Target, a bacterial ester cyclase: MERFTSEFLPTGDPALARKFISPDVVMHFGGGTQQGRDMYLGIVAANMKAFPDLKWTVEDMRAEGDTVAIRYTMTGTHEGPFAGVEATGRAIRAESMAFYRLAHGKIVEERAQLDMLSILQQMGAIPAP

Starting antibody Fv: VH: EVQLVQSGPEVKKPGASIKVSCRASGYTFTGGLLTWVRQAPGQGLEWMGWIYPKFNIKNSAQKFQGRVTMTTDTSTSTAYMEVRSLRSDDTAVYYCARLRNVEVSSNFQDYWGQGTLVTVSS VL: DIVMTQSPLSLPVTLGQPASISCRSSRGLVDSHGDTWLNWFQQRPGQSPRRLIHNVSNRLSGVPDRFSGSGSRTDFTLKISRVEAEDVGVYYCMQTLVDPLTFGQGTKVEIK

The two are predicted to dock like this:
Amino acid sequence: MERFTSEFLPTGDPALARKFISPDVVMHFGGGTQQGRDMYLGIVAANMKAFPDLKWTVEDMRAEGDTVAIRYTMTGTHEGPFAGVEATGRAIRAESMAFYRLAHGKIVEERAQLDMLSILQQMGAIPAP
Amino acid sequence: EVQLVQSGPEVKKPGASIKVSCRASGYTFTGGLLTWVRQAPGQGLEWMGWIYPKFNIKNSAQKFQGRVTMTTDTSTSTAYMEVRSLRSDDTAVYYCARLRNVEVSSNFQDYWGQGTLVTVSS
Amino acid sequence: DIVMTQSPLSLPVTLGQPASISCRSSRGLVDSHGDTWLNWFQQRPGQSPRRLIHNVSNRLSGVPDRFSGSGSRTDFTLKISRVEAEDVGVYYCMQTLVDPLTFGQGTKVEIK
Repeated sequence: MERFTSEFLPTGDPALARKFISPDVVMHFGGGTQQGRDMYLGIVAANMKAFPDLKWTVEDMRAEGDTVAIRYTMTGTHEGPFAGVEATGRAIRAESMAFYRLAHGKIVEERAQLDMLSILQQMGAIPAP
Repeated sequence: EVQLVQSGPEVKKPGASIKVSCRASGYTFTGGLLTWVRQAPGQGLEWMGWIYPKFNIKNSAQKFQGRVTMTTDTSTSTAYMEVRSLRSDDTAVYYCARLRNVEVSSNFQDYWGQGTLVTVSS
Repeated sequence: DIVMTQSPLSLPVTLGQPASISCRSSRGLVDSHGDTWLNWFQQRPGQSPRRLIHNVSNRLSGVPDRFSGSGSRTDFTLKISRVEAEDVGVYYCMQTLVDPLTFGQGTKVEIK
């Protein structure tokens, strides 16, 4: 996992995706389920297009058995469409958490949550509390 | 062409419920905030709540919490607002609106439903 | 809650003359990015409301340039440089900075 976070996440490189991510990866993002490494790469590419300076900082990492849990701080500048919101130029900072299940040295399943309420508030898409 | 089409007027007795529908077309329904506003006869505008359909994130004014439920059906691009335990002072025109809360471009546009008159009388 | 206070509540005007509506908020409407979340709405008789102005002074698409907004922090003004017959209606200021979103009481503009 350490190399996935340091090498793949900053770049979204398809060659690195083949190294770390199973072709049959299952993703559970925001109440939806998607499958396939190409879908995973498409999601990563869309996020990097929306936030060209996107950075995932590992805050905590825990492992037990075949499961790794990571808490991230996500940072980026909103420069492209994201969550139905056109570019605002606003800097955002949000917490994310992900559970990764590994098999044969590759990610076969990811369940992740991103603090979308906070992101939408920071972009101005919804009012502050 | 963007449209928000609301359900027709209704007459209800006190204590009943009403569910107002708001069908969107011509824009990406999940991609923005949908707001509910009401206007009692001869009165000003009153914000009731908003919903962000893509993530099912919502908030409503405290005076309506416990009586109002906002939902969406993304497969039909339709928002719903239910008001329970109706009182005579809930008589109003109820509007749905797509109100953008961010500055995006010089073509910043809002969309409003035609309004739904709900009359609560004994 | 942010209280929005308009004055006057009734504004009789002569066609072709200027009109001015004030709105005061109970706190500043500026966010951390420097945007000011003050809006002006118009409601013509028998119609749904429409937004004229966002971010204090920015006209929405299709809004005539005779409408202008100004102000800062807590004190805001909507001006109509030359009132036309189609400008009859009720005008509301609204803050969209924080929940609950709040409107002013409305200002009824009528032709004398």

The modelled site combined a helical patch of the target (M116, L117 and L120), loops around A83–V85 and G124–A128, and R90 on a strand. The heavy chain covered most of the nonpolar surface, while the light chain formed salt bridges to R90 through D31 and D35 and lay along G124, P127 and A128.

Nothing was measured in a lab: the structures and the effect of every swap were computed. Each mutant was built from and compared with the reference, the best design so far. Residues are numbered sequentially along each chain.

## Heavy-chain L33H

With heavy-chain L33H, in CDR-H1, the modelled interface deteriorated sharply. Leucine had packed against the target's I126, and the mutant could not be placed on the target with confidence. A polar imidazole ring is probably a poor partner for that purely hydrocarbon side chain.

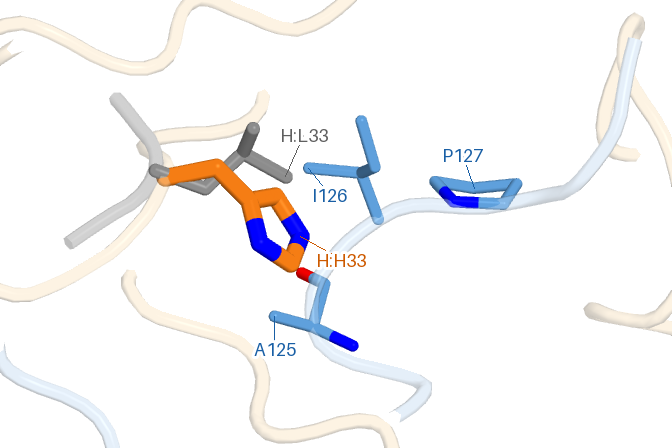
Heavy-chain L33H beside target A125, I126 and P127, with the old side chain in gray, the new one in orange and the target's residues in blue. The close-ups each come from a single predicted structure, whose polar contacts are dashed; the description keeps to bonds found in a majority of the models.

## Heavy-chain L33W

Heavy-chain L33W gave a much lower predicted affinity, again without a reliable binding mode. Tryptophan is hydrophobic but far bulkier than leucine. Both replacements introduced a flat, rigid ring, which suggests that shape mattered beside the target's I126. Leucine stayed.

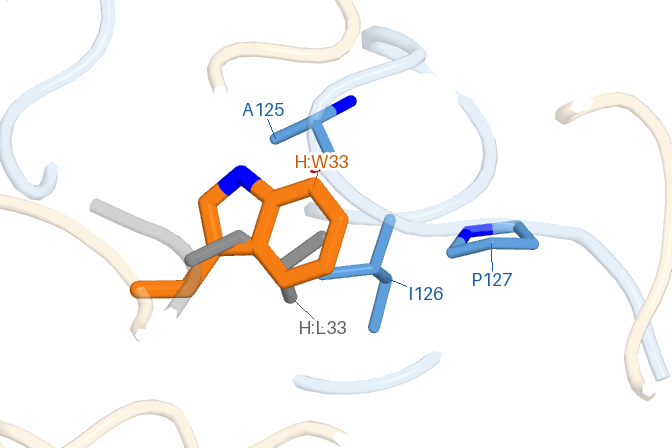
Heavy-chain L33W near target A125, I126 and P127.

## Heavy-chain N101Y/S106E, light-chain L101F

Combining heavy-chain N101Y/S106E with light-chain L101F made the modelled interface deteriorate severely. In CDR-H3, N101 had hydrogen-bonded to the backbone of the target's G124, whereas S106 had no lasting contact. Light-chain L101, in CDR-L3, had rested on P127. Two new aromatic rings may have crowded this loop, but the mutant's placement was too uncertain to tell, and no single swap could be blamed.

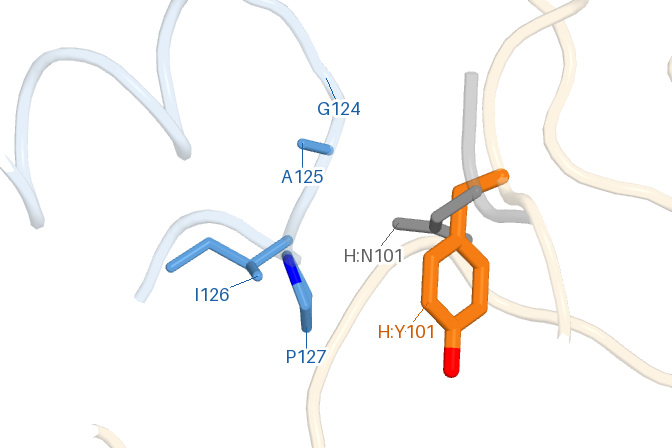
Heavy-chain N101Y alongside target G124, A125, I126 and P127.

## Heavy-chain Y52T/I57Y, light-chain D31M

Predicted affinity was far lower for heavy-chain Y52T/I57Y with light-chain D31M. In CDR-H2, Y52 had hydrogen-bonded to the backbone of the target's A83 and leaned on L120 and I126, while I57 had touched M116 and L117. D31, in CDR-L1, had paired with the target's R90. Threonine lacks tyrosine's reach and methionine cannot form a salt bridge, so several losses may have added up. No dependable model of the complex emerged to separate them.

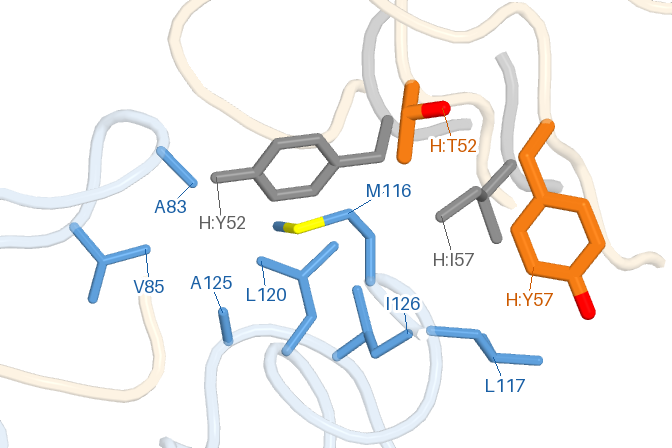
Heavy-chain Y52T/I57Y, laid onto the earlier design's pose, with target A83, M116, L117, L120 and I126.

## Heavy-chain V104I

Heavy-chain V104I, in CDR-H3, left predicted affinity essentially unchanged. Neither valine nor isoleucine made a consistent contact with the target, so the extra carbon apparently had little to engage. Elsewhere, light-chain V98 lost its packing against the target's A128 at no evident cost. The swap was not kept.

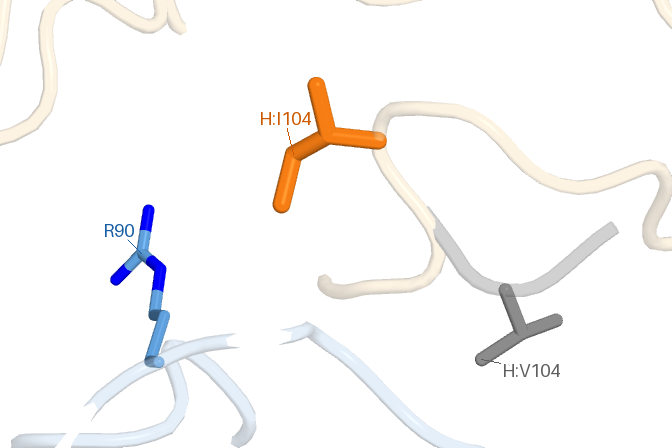
Heavy-chain V104I and target R90, with the old binder laid onto the new pose.

## Heavy-chain Y52I/F55L, light-chain T96S

The modelled interface deteriorated with heavy-chain Y52I/F55L and light-chain T96S. Like Y52, F55 had presented a ring from CDR-H2, in its case to the target's A83, M116 and L120. T96, in CDR-L3, had only grazed P127. Isoleucine and leucine remain hydrophobic but offer less surface, and isoleucine has no hydroxyl for the bond to A83. These are plausible costs, though the mutant's position was uncertain and the swaps were not separated.

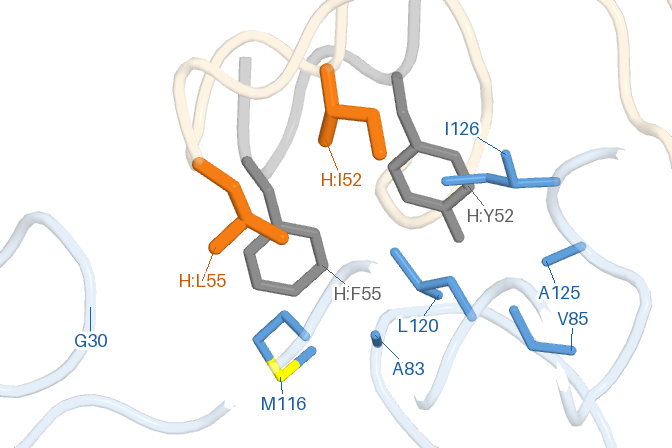
Heavy-chain Y52I/F55L among target A83, V85, M116, L120 and I126.

## Heavy-chain I57D

For heavy-chain I57D, predicted affinity was much lower. Isoleucine had lain against M116 and L117 on the target's helix, and with aspartate no convincing complex was obtained. Burying a carboxylate against nonpolar side chains strips away its water without supplying a partner, a likely reason for the drop.

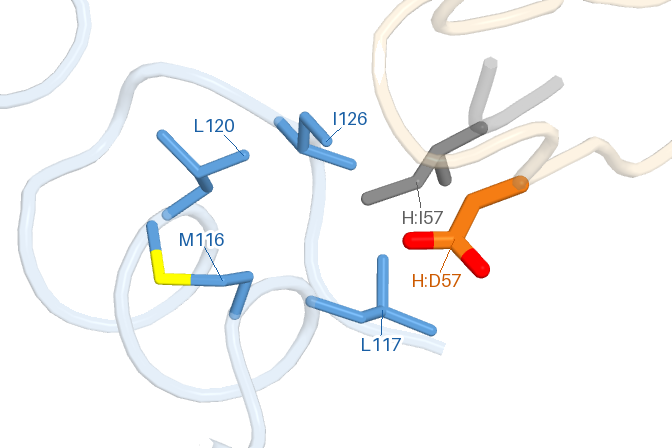
Heavy-chain I57D facing target M116, L117, L120 and I126.

## Heavy-chain Y52A

Heavy-chain Y52A caused a steep deterioration of the modelled interface and left the binding mode unresolved. Alanine removes both the ring that packed on the target's L120 and I126 and the hydroxyl suited to bonding with the A83 backbone. This single swap showed that the model depended on Y52, though not which of its two roles counted more. It also made the loss of Y52 a credible contributor in the two earlier combinations that replaced it.

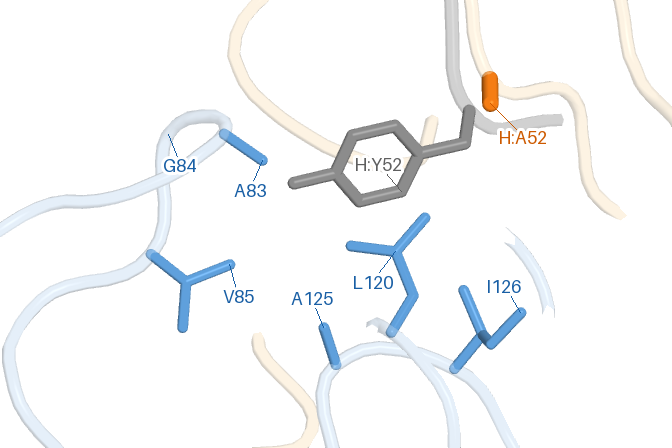
Heavy-chain Y52A, laid onto the earlier design's pose, near target A83, V85, L120 and I126.

## Heavy-chain N101S

The modelled interface held steady with heavy-chain N101S. Asparagine's hydrogen bond to the target's G124 backbone disappeared, and the shorter serine packed against A125 instead. Either the bond was worth little by itself or the new contact made up for it. The reference kept asparagine.

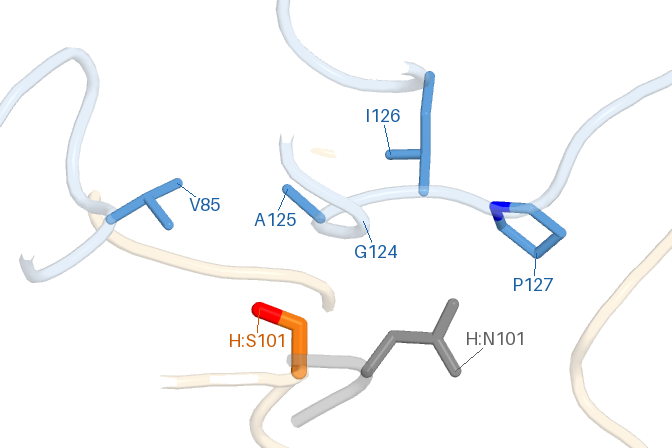
Heavy-chain N101S next to target G124, A125, I126 and P127.

## Heavy-chain N101R

Heavy-chain N101R raised predicted affinity. Arginine preserved the hydrogen bond to the target's G124 backbone and added packing on I126 and P127, while neighbouring heavy-chain V102 gained a contact with T88. Arginine combines hydrogen-bond donors with a long, flexible carbon stem, which probably let it serve both the polar backbone and the nonpolar side chains of this loop. This mutant became the reference.

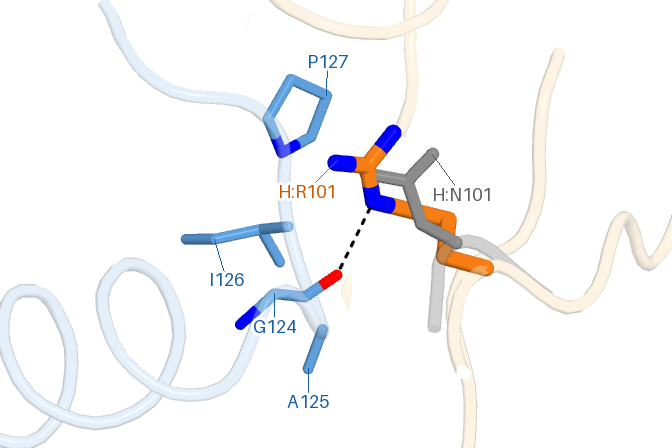
Heavy-chain N101R along target G124, A125, I126 and P127.

## Heavy-chain K54Q/V104A, light-chain H33Y

With heavy-chain K54Q/V104A and light-chain H33Y, the modelled interface improved. In the reference, H33 of CDR-L1 had both packed on and hydrogen-bonded to the target's R90. Tyrosine kept the packing, reached Q122, and bonded to the backbone of A91 instead, as its longer, hydroxyl-tipped side chain allows.

The heavy-chain changes looked smaller. K54, in CDR-H2, had only skimmed the target's A83 in this reference, and glutamine skimmed A83 and G84. V104 had come to pack on E86, which alanine merely brushed. The tyrosine offered the most visible explanation, but it was never tested alone, so the gain belonged to the set. All three swaps were carried forward.

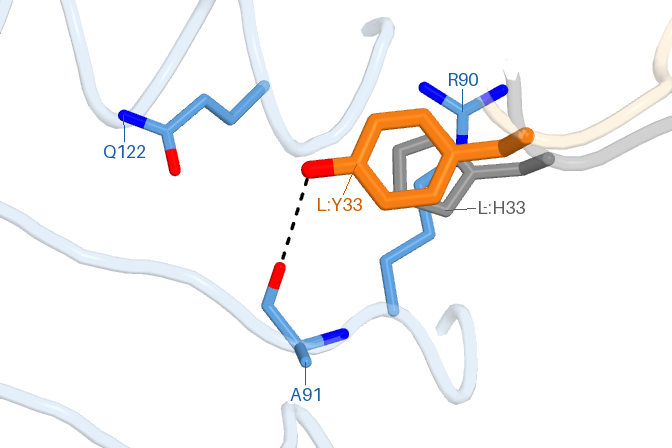
Light-chain H33Y with target R90, A91 and Q122.

## Heavy-chain R101Y

Predicted affinity fell steeply with heavy-chain R101Y. The bond to the target's G124 and the packing on I126 and P127 were lost, leaving only glancing contact with G124 and A125. Light-chain V98 also lost its contact with A128. Since little serine had been tolerated without that bond, the likelier problem was a broad, rigid ring unable to follow the loop. The same tyrosine may have hurt the earlier mutant containing N101Y. Arginine was retained.

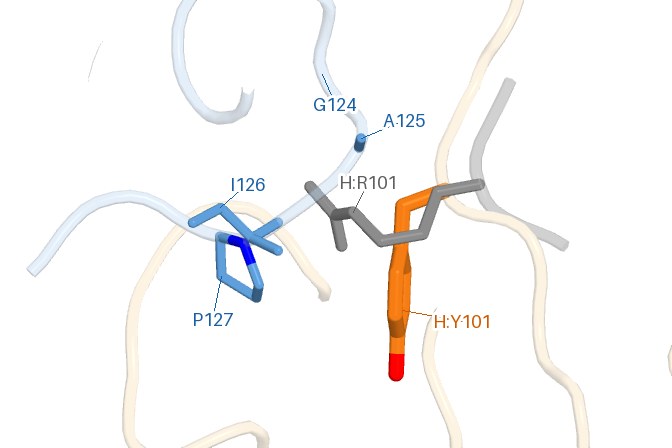
Heavy-chain R101Y by target G124, A125, I126 and P127.

## Heavy-chain I57F

Heavy-chain I57F gave a higher predicted affinity. In the reference, isoleucine had packed only on the target's L117, whereas phenylalanine spanned M116, L117, L120 and I126. A larger nonpolar surface seemed to fill this patch better, consistent with the poor showing of aspartate. Tyrosine had been tried here only alongside Y52T and light-chain D31M, so that result was no evidence against a ring. The mutant became the new reference.

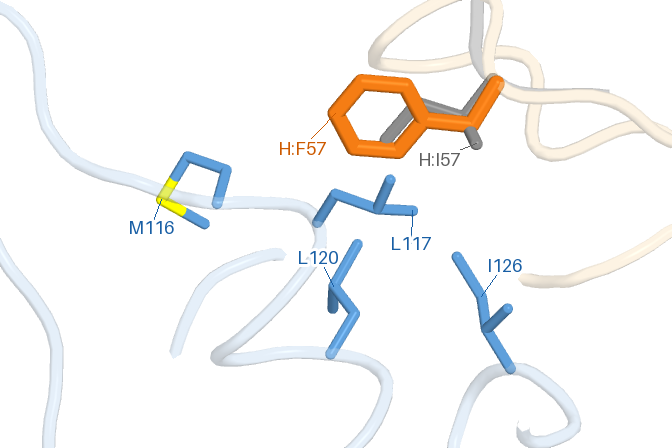
Heavy-chain I57F against target M116, L117, L120 and I126.

## Heavy-chain F55P

The modelled interface deteriorated with heavy-chain F55P. Phenylalanine had bridged the target's A83, M116 and L120, and proline reached only L120. The smaller contact surface probably explained the decline, and proline's constrained backbone may also have disturbed CDR-H2. Phenylalanine stayed.

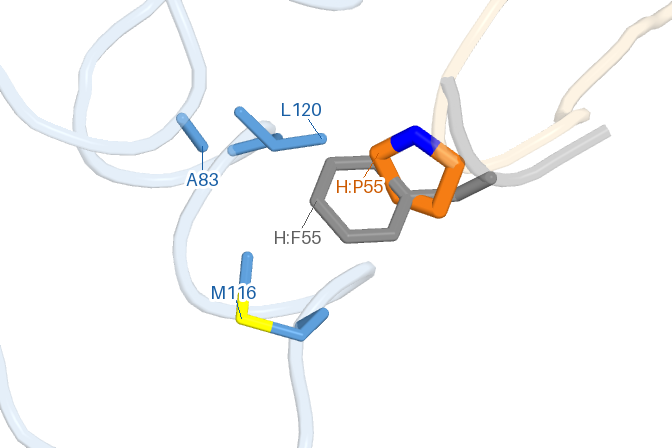
Heavy-chain F55P near target A83, M116 and L120.

## The resulting design

The best design carried heavy-chain K54Q/I57F/N101R/V104A and light-chain H33Y. Its predicted affinity was far higher than that of the starting antibody, although the modelled interface was only moderately confident.

Its sequences: VH: EVQLVQSGPEVKKPGASIKVSCRASGYTFTGGLLTWVRQAPGQGLEWMGWIYPQFNFKNSAQKFQGRVTMTTDTSTSTAYMEVRSLRSDDTAVYYCARLRRVEASSNFQDYWGQGTLVTVSS VL: DIVMTQSPLSLPVTLGQPASISCRSSRGLVDSYGDTWLNWFQQRPGQSPRRLIHNVSNRLSGVPDRFSGSGSRTDFTLKISRVEAEDVGVYYCMQTLVDPLTFGQGTKVEIK

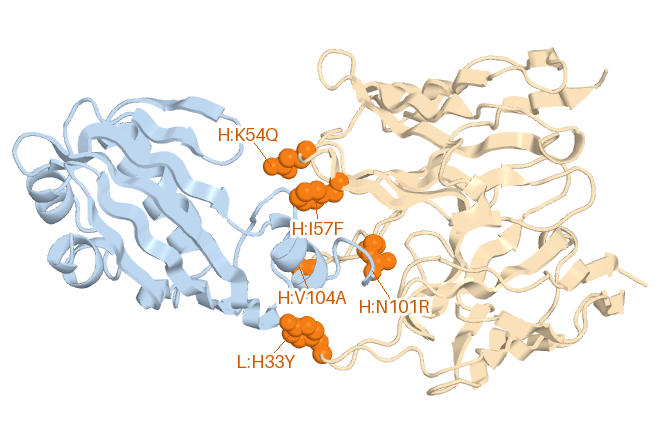
The whole final complex, with the target in pale blue, the binder in pale orange and the side chains that differ from the start as orange spheres.

The predictions favored broad nonpolar coverage of the target's M116, L117, L120 and I126, supplied by heavy-chain F55, F57 and Y52, the last also bonding to the A83 backbone. Beside I126 they preferred leucine at heavy-chain 33. Along the target's G124–P127 loop they favored arginine at heavy-chain 101, able both to bond to the backbone and to pack.

Around the target's R90, the best model retained the acidic light-chain D31 and D35 and used Y33 to reach the A91 backbone. Heavy-chain W50 packed on I126 and P127, and the backbone of light-chain L97 and D99 bonded to A128. None of these was tested in isolation.

The predictions argued against histidine or tryptophan at heavy-chain 33, tyrosine at heavy-chain 101, a negative charge at heavy-chain 57, and smaller side chains in place of the heavy-chain rings at 52 and 55.